Mutational analysis of a minibinder against an MmcQ/YjbR family protein

The target is an MmcQ/YjbR family DNA-binding protein from Chloroflexota.

Target sequence: MPESPRPTPRKKATPKPPTDPFERARLLCLAFPEVIERPSHGEPAFFVKGKLFVTFSVDHHHDGEEALWIKAAPGVQEMLIDDDPEHYYRPPYVGPSGGVAARMNRKAIPWEDIEALIRDAWMLAAPKRLVATLPPPDD

Starting binder sequence: NIKLLKVLIRIYQIVIYFMRKFNPKYLMIAYYKIMERQLKKFMSDEEAKKFIKSVKKYLKKKFKEKKQ

Predicted complex (target, then binder):
Amino acid sequence: MPESPRPTPRKKATPKPPTDPFERARLLCLAFPEVIERPSHGEPAFFVKGKLFVTFSVDHHHDGEEALWIKAAPGVQEMLIDDDPEHYYRPPYVGPSGGVAARMNRKAIPWEDIEALIRDAWMLAAPKRLVATLPPPDD
Amino acid sequence: NIKLLKVLIRIYQIVIYFMRKFNPKYLMIAYYKIMERQLKKFMSDEEAKKFIKSVKKYLKKKFKEKKQ
């Protein structure tokens, strides 16, 4: 009879993402299979099976920005910059091969898009057999 | 409209890249989202979704033809 207490709302709020955008991006990168974080040219970088897919630019001596440098397919960099030049630009080194920079030192960081871009960067870098272990995207 | 043409050219550029490289079953989610958002600037949500669905279908067809 004292068995009808209503459930406590012990879990009302989901955990918030980190407030530091680079820490948030780190968690997003590390969530994918077989990702290793190690330095590249003195900055944190993320690899899958030896292939780089995201670099942090936390030291703005490189290009004067604080950003993620994200591996992207040809044409995607230009499309992002045209769509949102406030948040996206062409970085040095990886920019000529199509990589895109996403600024971390701006208001209203477009996290939904950046999360998807990180996923796609991982898929570009990973071997096809490893990509096949992820569930297919909804259609 | 010059802006729409620019978007379509970039979509085809990405499509050509993927025809050469990837199984479209695992095609990049962000790229379809970005393409769709760009198209929505010029057409209805339904029209943009239908266009992207056509792109996905085309890529699946072309990938099968290359597999023999």
């Amino acid at each position: 009879m004292p068995e009808s207490p209503r459930p406590t709302p012990r879990k009302k709020a989901t955990p918030k993402p980190p407030t530091d955008p680079f820490e948030r991006a780190r968690l997003l990168c590390l969530a994918f299979p077989e990702v290793i974080e190690r330095p590249s040219h003195g900055e944190p970088a993320f690899f899958v099976k030896g292939k780089l897919f995201v670099t942090f630019s936390v030291d703005h001596h490189h290009d004067g920005e604080e950003a993620l440098w994200i591996k992207a397919a040809p044409g995607v960099q230009e499309m992002l910059i045209d769509d949102d030049p406030e948040h996206y630009y062409r970085p040095p080194y990886v920019g000529p091969s199509g990589g895109v920079a996403a600024r971390m030192n701006r208001k209203a960081i477009p996290w939904e898009d950046i999360e998807a871009l990180i996923r796609d960067a991982w898929m570009l870098a990973a071997p096809k057999r490893l990509v096949a272990t992820l569930p297919p995207p909804d259609d | 409209n010059i802006k729409l043409l620019k978007v379509l050219i970039r979509i085809y550029q990405i499509v050509i890249y993927f025809m050469r490289k990837f199984n479209p079953k695992y095609l990049m989610i962000a790229y379809y989202k970005i393409m769709e958002r760009q198209l929505k600037k010029f057409m209805s949500d339904e029209e943009a979704k239908k266009f992207i669905k056509s792109v996905k279908k085309y890529l699946k067809k072309k990938f099968k033809e290359k597999k023999q």

All structures and binding outcomes described here come from computed models of the complex, and none is measured.

If the binder receives isoleucine in place of Gln13 and valine in place of Lys60, its complex with the target is predicted to form about as readily. Gln13 only grazes the target's Gly75, whereas isoleucine rests against neighbouring Pro74, and position 60 makes no lasting contact with either side chain. The starting sequence remains the working design.

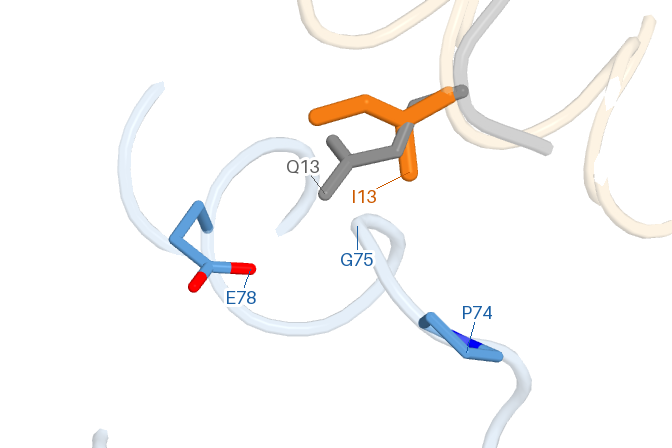
Isoleucine (orange) in place of Gln13 (gray), with the target's Pro74, Gly75 and Glu78 in blue. Dashes in these pictures mark polar contacts in a single prediction; only those that persist from model to model count as bonds in the text.

For this binder, glutamine in place of Arg10 is predicted to be binding-neutral. Arginine, in the first helix, lies against the target's Glu78 and Met79 and forms a salt bridge with Asp82. Glutamine keeps the Met79 contact and hydrogen-bonds to Asp82, suggesting that the charge is dispensable. The mutation is not retained.

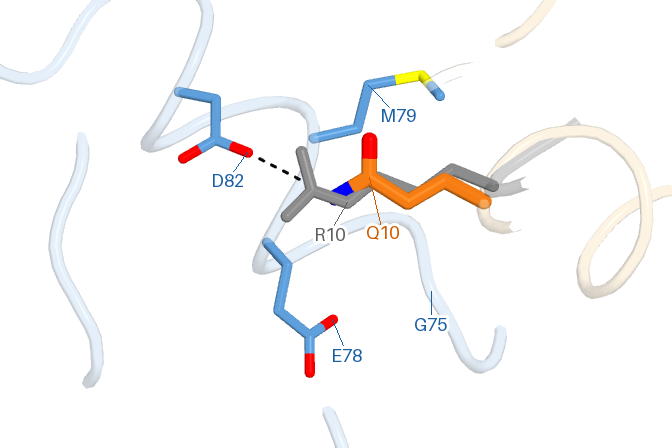
Glutamine in place of Arg10, with the target's Glu78, Met79 and Asp82.

For binding to the target, glycine in place of Ala30 together with tryptophan in place of Arg37 is predicted to be strongly detrimental. In the third helix, Ala30 touches the target's Ala116 and Leu117 and hydrogen-bonds through its backbone to Asp120, while Arg37 pairs with Asp83 and Asp113. The variant has no reliably modelled placement on the target and is discarded, with the two effects unresolved.

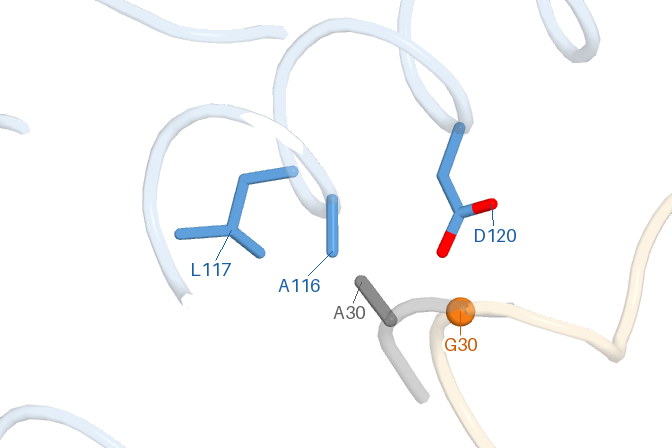
Glycine in place of Ala30, with the target's Ala116, Leu117 and Asp120.

Against the working design, leucine in place of Met28 likely ties on predicted binding. Methionine, in the second helix, contacts the target's Asp120 and Met123, and leucine keeps only the former. This similarly hydrophobic side chain appears to serve about as well, and the working design is unchanged.

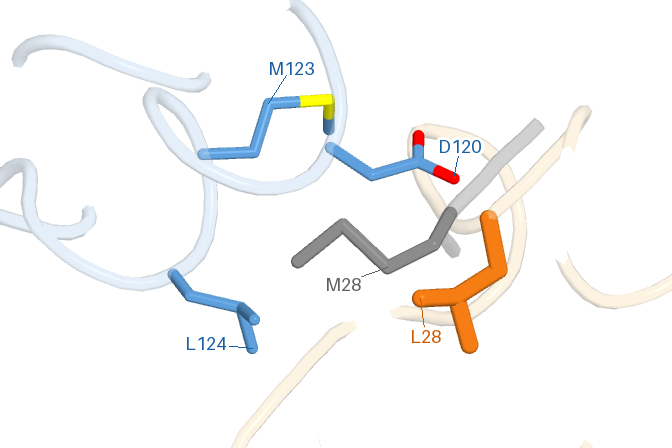
Leucine in place of Met28, with the target's Asp120, Met123 and Leu124.

If the binder receives isoleucine in place of Arg37, the complex is predicted to form far less readily. Isoleucine cannot reproduce the salt bridges to the target's Asp83 and Asp113, and no dependable bound arrangement emerges. These carboxylates probably need a positive partner, and Arg37 stays.

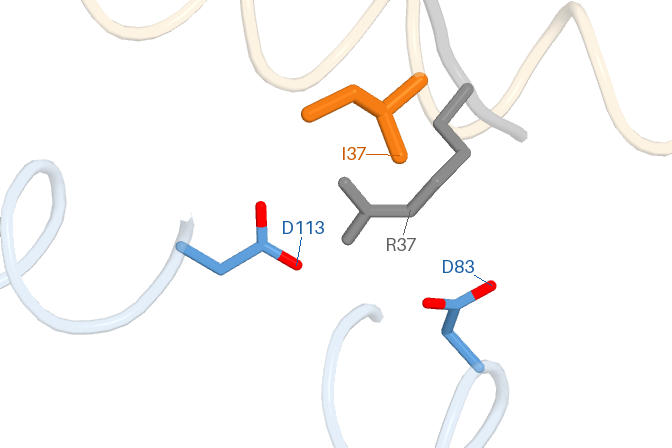
Isoleucine in place of Arg37, laid onto the earlier design's pose, with the target's Asp83 and Asp113.

For this binder, glycine in place of Ala30 on its own is predicted to help binding. The backbone hydrogen bond to the target's Asp120 persists while the contacts with Ala116 and Leu117 disappear, so the contacts alone do not explain the gain. Removing the methyl group may let the start of the third helix settle more comfortably. This variant becomes the working design, and it implicates tryptophan in the earlier paired loss.

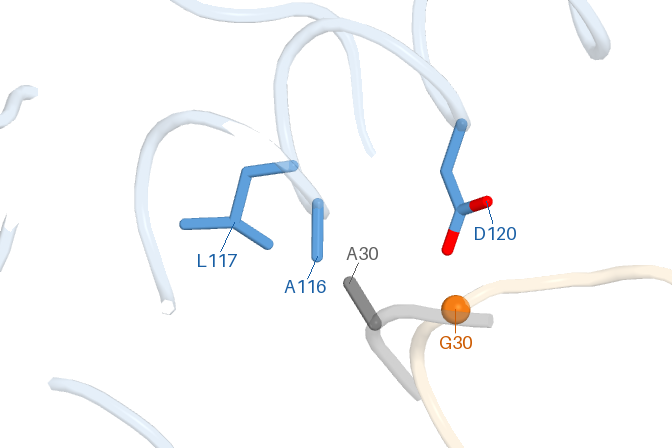
Glycine in place of Ala30, with the target's Ala116, Leu117 and Asp120.

For binding to the target, proline in place of Ile29 is predicted to be detrimental. Isoleucine, in the loop before the third helix, now only brushes the target's Asp120 and Met123. Proline meets the target's Pro137 instead, and the binder's Arg10 loses its salt bridge with Asp82. The rigid ring may constrain the loop unfavourably, and isoleucine is kept.

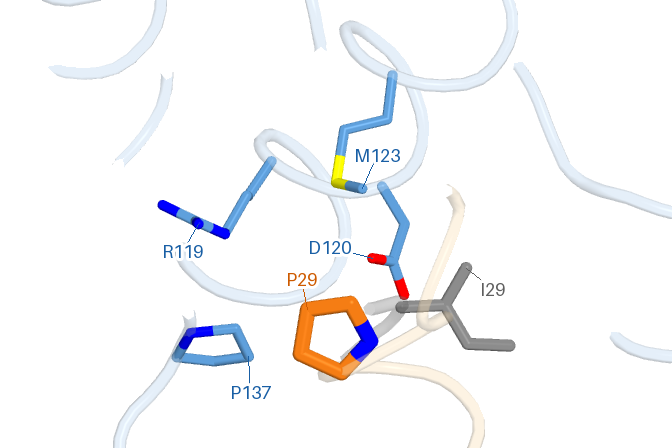
Proline in place of Ile29, with the target's Asp120, Met123 and Pro137.

Against the working design, leucine in place of Met28 with threonine in place of Tyr31 likely wins on predicted binding. Position 28 moves from the target's Pro137 to Asp120, Met123 and Leu124. Threonine gives up tyrosine's contacts with Ala73 and Leu117, but keeps Val76 and the backbone bond to Asp120, and adds a side-chain hydrogen bond to that aspartate. A short hydroxyl side chain plausibly suits this carboxylate, although leucine was tested alone only before Gly30 was present, so the credit remains uncertain. Both mutations are carried forward.

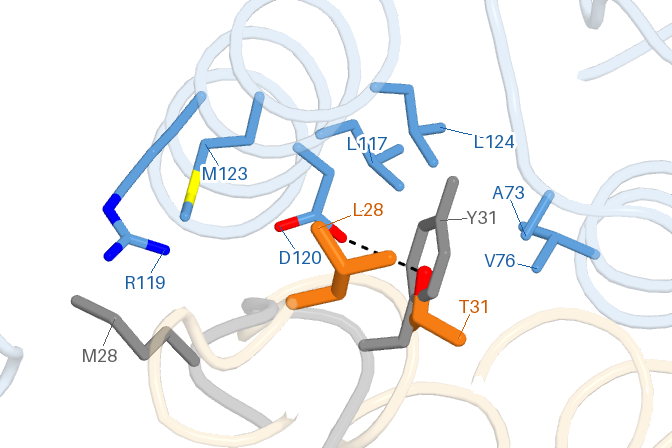
Threonine in place of Tyr31 and leucine in place of Met28, with the target's Val76, Asp120, Met123 and Leu124.

If the binder receives valine in place of Tyr26 and proline in place of Ile29, the complex is predicted to form less readily. Valine loses tyrosine's hold on the target's Met123 and Val131. Proline touches Met123 and Pro137 but, lacking an amide hydrogen, cannot donate the backbone bond that Ile29 now makes to Asp120. Either change could contribute, and neither is kept.

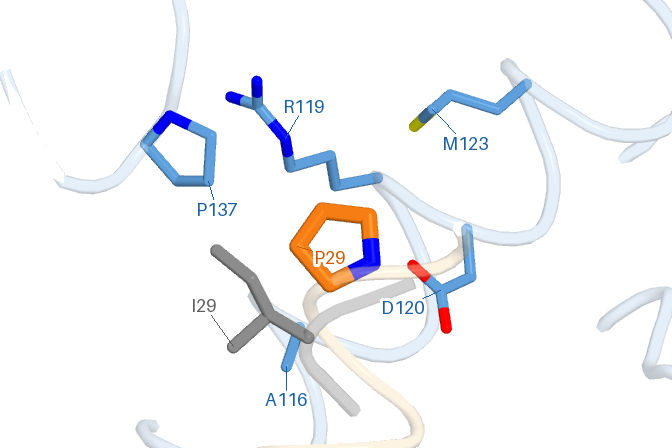
Proline in place of Ile29, with the target's Asp120, Met123 and Pro137.

For this binder, tyrosine in place of Lys21 with methionine in place of Lys25 is predicted to be binding-neutral. Neither position engages the target consistently before or after, which probably accounts for the indifference. Both lysines remain.

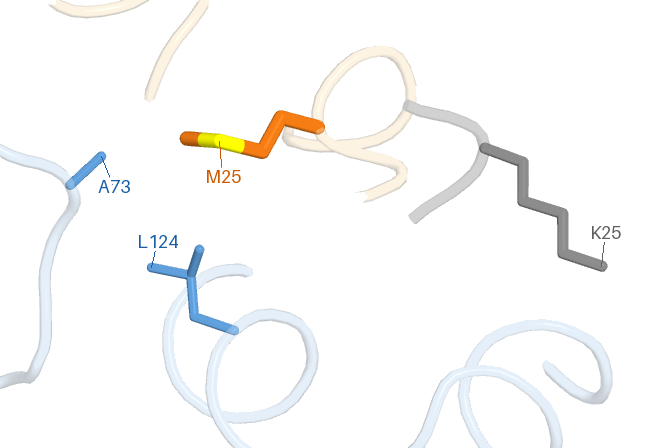
Methionine in place of Lys25, with the old binder laid onto the new pose and the target's Ala73 and Leu124 drawn.

For binding to the target, proline in place of Ile29, taken alone in the current working design, is predicted to be detrimental. The backbone bond to the target's Asp120 again disappears, as does that from the binder's Leu27 to Arg119. Since proline is also unfavourable where Ile29 lacks this bond, a restricted loop conformation is the more general inference. The variant is set aside.

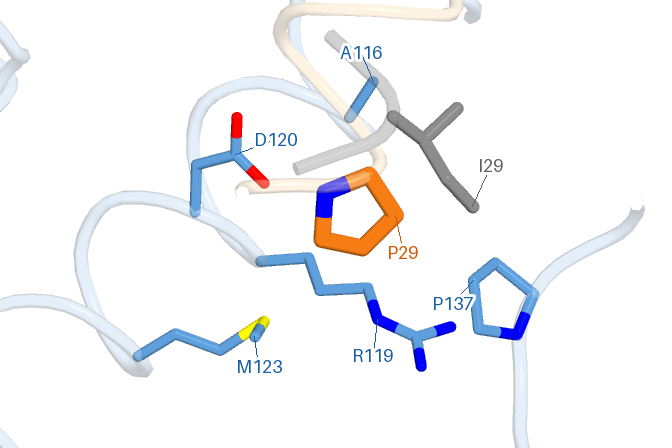
Proline in place of Ile29, with the target's Arg119, Asp120 and Pro137.

Against the working design, glutamate in place of Lys41 likely loses heavily on predicted binding. A salt bridge from the third helix to the target's Asp83 gives way to two neighbouring negative charges, and the binder's Gln38 loses its hydrogen bond to the same aspartate. Repulsion is the probable cause, and Lys41 is retained.

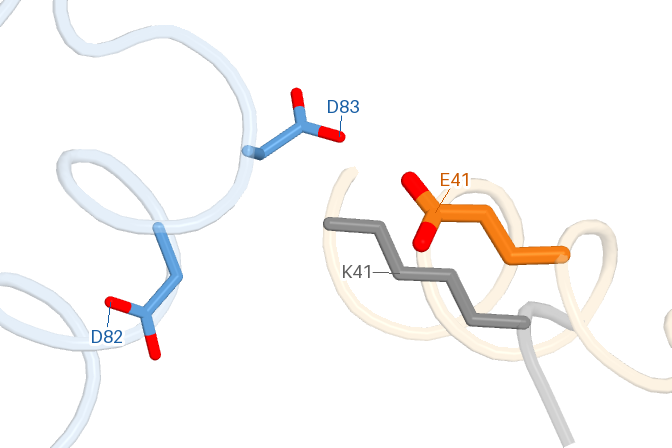
Glutamate in place of Lys41, with the target's Asp82 and Asp83.

If the binder receives valine in place of Tyr26 alone, the complex is predicted to form about as readily. Here valine reaches the target's Met123 and Val131 as tyrosine does, so the aromatic ring seems unnecessary, and the earlier paired loss points to proline. The working design keeps Tyr26.

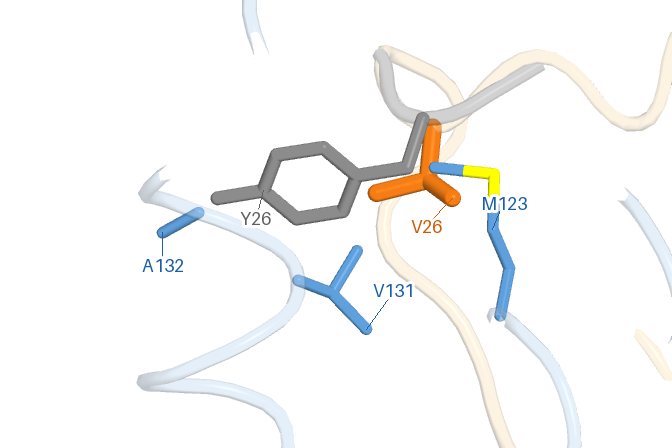
Valine in place of Tyr26, with the target's Met123 and Val131.

For this binder, glutamine in place of Met35 with isoleucine in place of Gln38 is predicted to help binding. Both positions in the third helix stay against the target's Met79, and isoleucine replaces a hydrogen bond to Asp83 with nonpolar contact. The binder's Gln13 also gains Pro74, and Phe18 gains Ala73 and Asp120, while Tyr26 and Leu27 lose contacts. A closer fit around Met79 is plausible, but neither mutation is isolated. Both enter the working design.

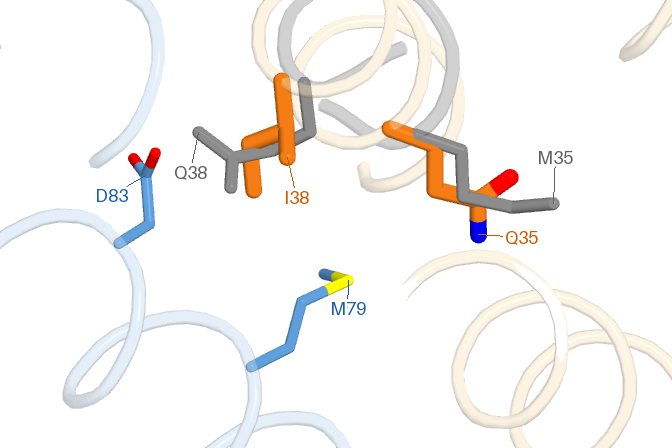
Isoleucine in place of Gln38 and glutamine in place of Met35, with the old binder laid onto the new pose and the target's Met79 and Asp83 drawn.

For binding to the target, proline in place of Phe22 with leucine in place of Arg37 is predicted to be strongly detrimental. Phenylalanine covers the target's hydrophobic Met123, Leu124 and Val131, whereas proline makes no sustained contact. Leucine lies against Glu112 and Asp113 without replacing the salt bridges to Asp83 and Asp113. Both losses may matter, and the variant is dropped.

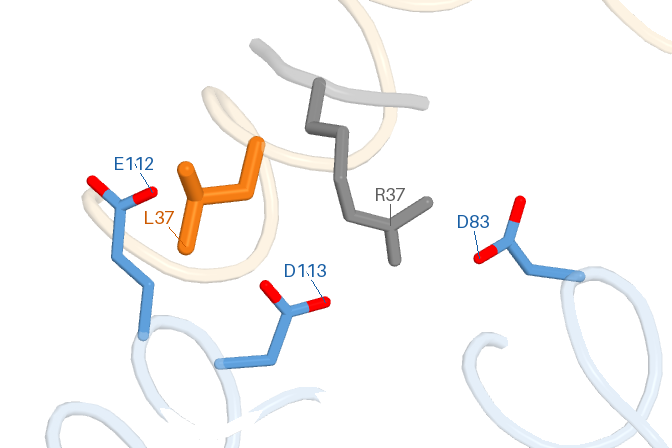
Leucine in place of Arg37, with the target's Asp83, Glu112 and Asp113.

Against the working design, tyrosine in place of Phe22 with arginine in place of Tyr32 likely loses by a wide margin on predicted binding. Tyrosine still contacts the target's Met123 and Leu124 and hydrogen-bonds to their backbone, but leaves Val131. Its hydroxyl may displace the ring from this nonpolar patch, although position 32, which has no persistent target contact in either form, could act through the binder's fold. Neither mutation is adopted.

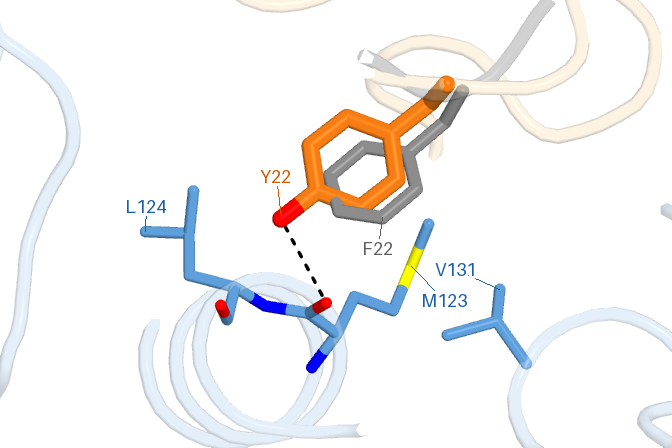
Tyrosine in place of Phe22, with the target's Met123, Leu124 and Val131.

If the binder receives glutamine in place of Arg10 and proline in place of Ile29, the complex is predicted to form less readily. Glutamine trades contacts with the target's Gly75 and Glu78 for a hydrogen bond to Asp82, while proline adds Pro137 to the existing Met123 contact. The earlier single mutations make proline the likelier cause, and the working design stands.

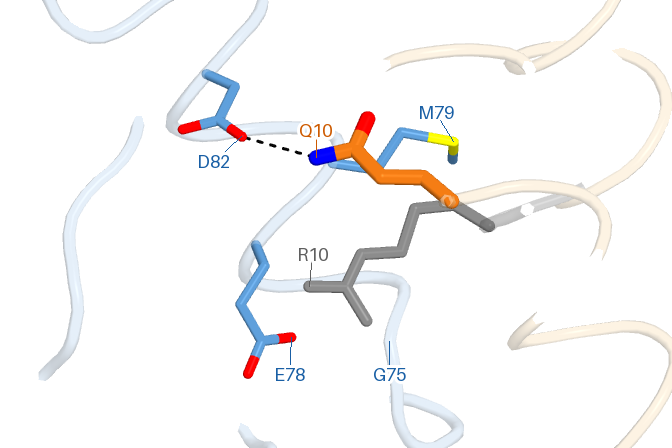
Glutamine in place of Arg10, with the target's Gly75, Glu78, Met79 and Asp82.

The best design overall thus carries Leu28, Gly30, Thr31, Gln35 and Ile38. Its interface is confidently modelled, and its predicted binding is far better than that of the starting design.

Final binder sequence: NIKLLKVLIRIYQIVIYFMRKFNPKYLLIGTYKIQERILKKFMSDEEAKKFIKSVKKYLKKKFKEKKQ

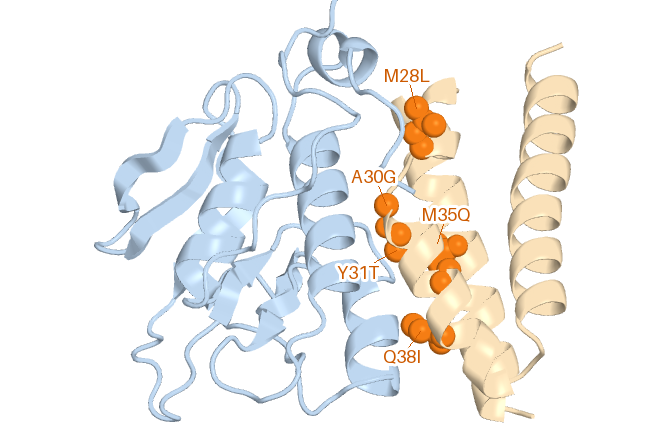
The final complex, with the target in pale blue, the binder in pale orange and the side chains that differ from the start as orange spheres.

The predictions favour a binder that meets the target's acidic Asp83 and Asp113 with positive side chains, namely Arg37 and Lys41. At the target's Asp120 they favour small residues that begin the third helix and offer hydrogen bonds: Gly30 through its backbone, and Thr31 through both backbone and hydroxyl. Hydrophobic side chains carry much of the remainder, with the binder's Ile14 and Ile38 on Met79, Tyr17 and Phe18 near Ala73 and Leu124, and Phe22 across Met123, Leu124 and Val131. Of these, positions 14, 17 and 18 are untested, and positions 22 and 38 are tested only in pairs. Binder positions 10, 26 and 28 tolerate the substitutions tried. The predictions disfavour hydrophobic replacements for Arg37, a negative charge at position 41, proline at position 29 and, less certainly, any departure from Phe22.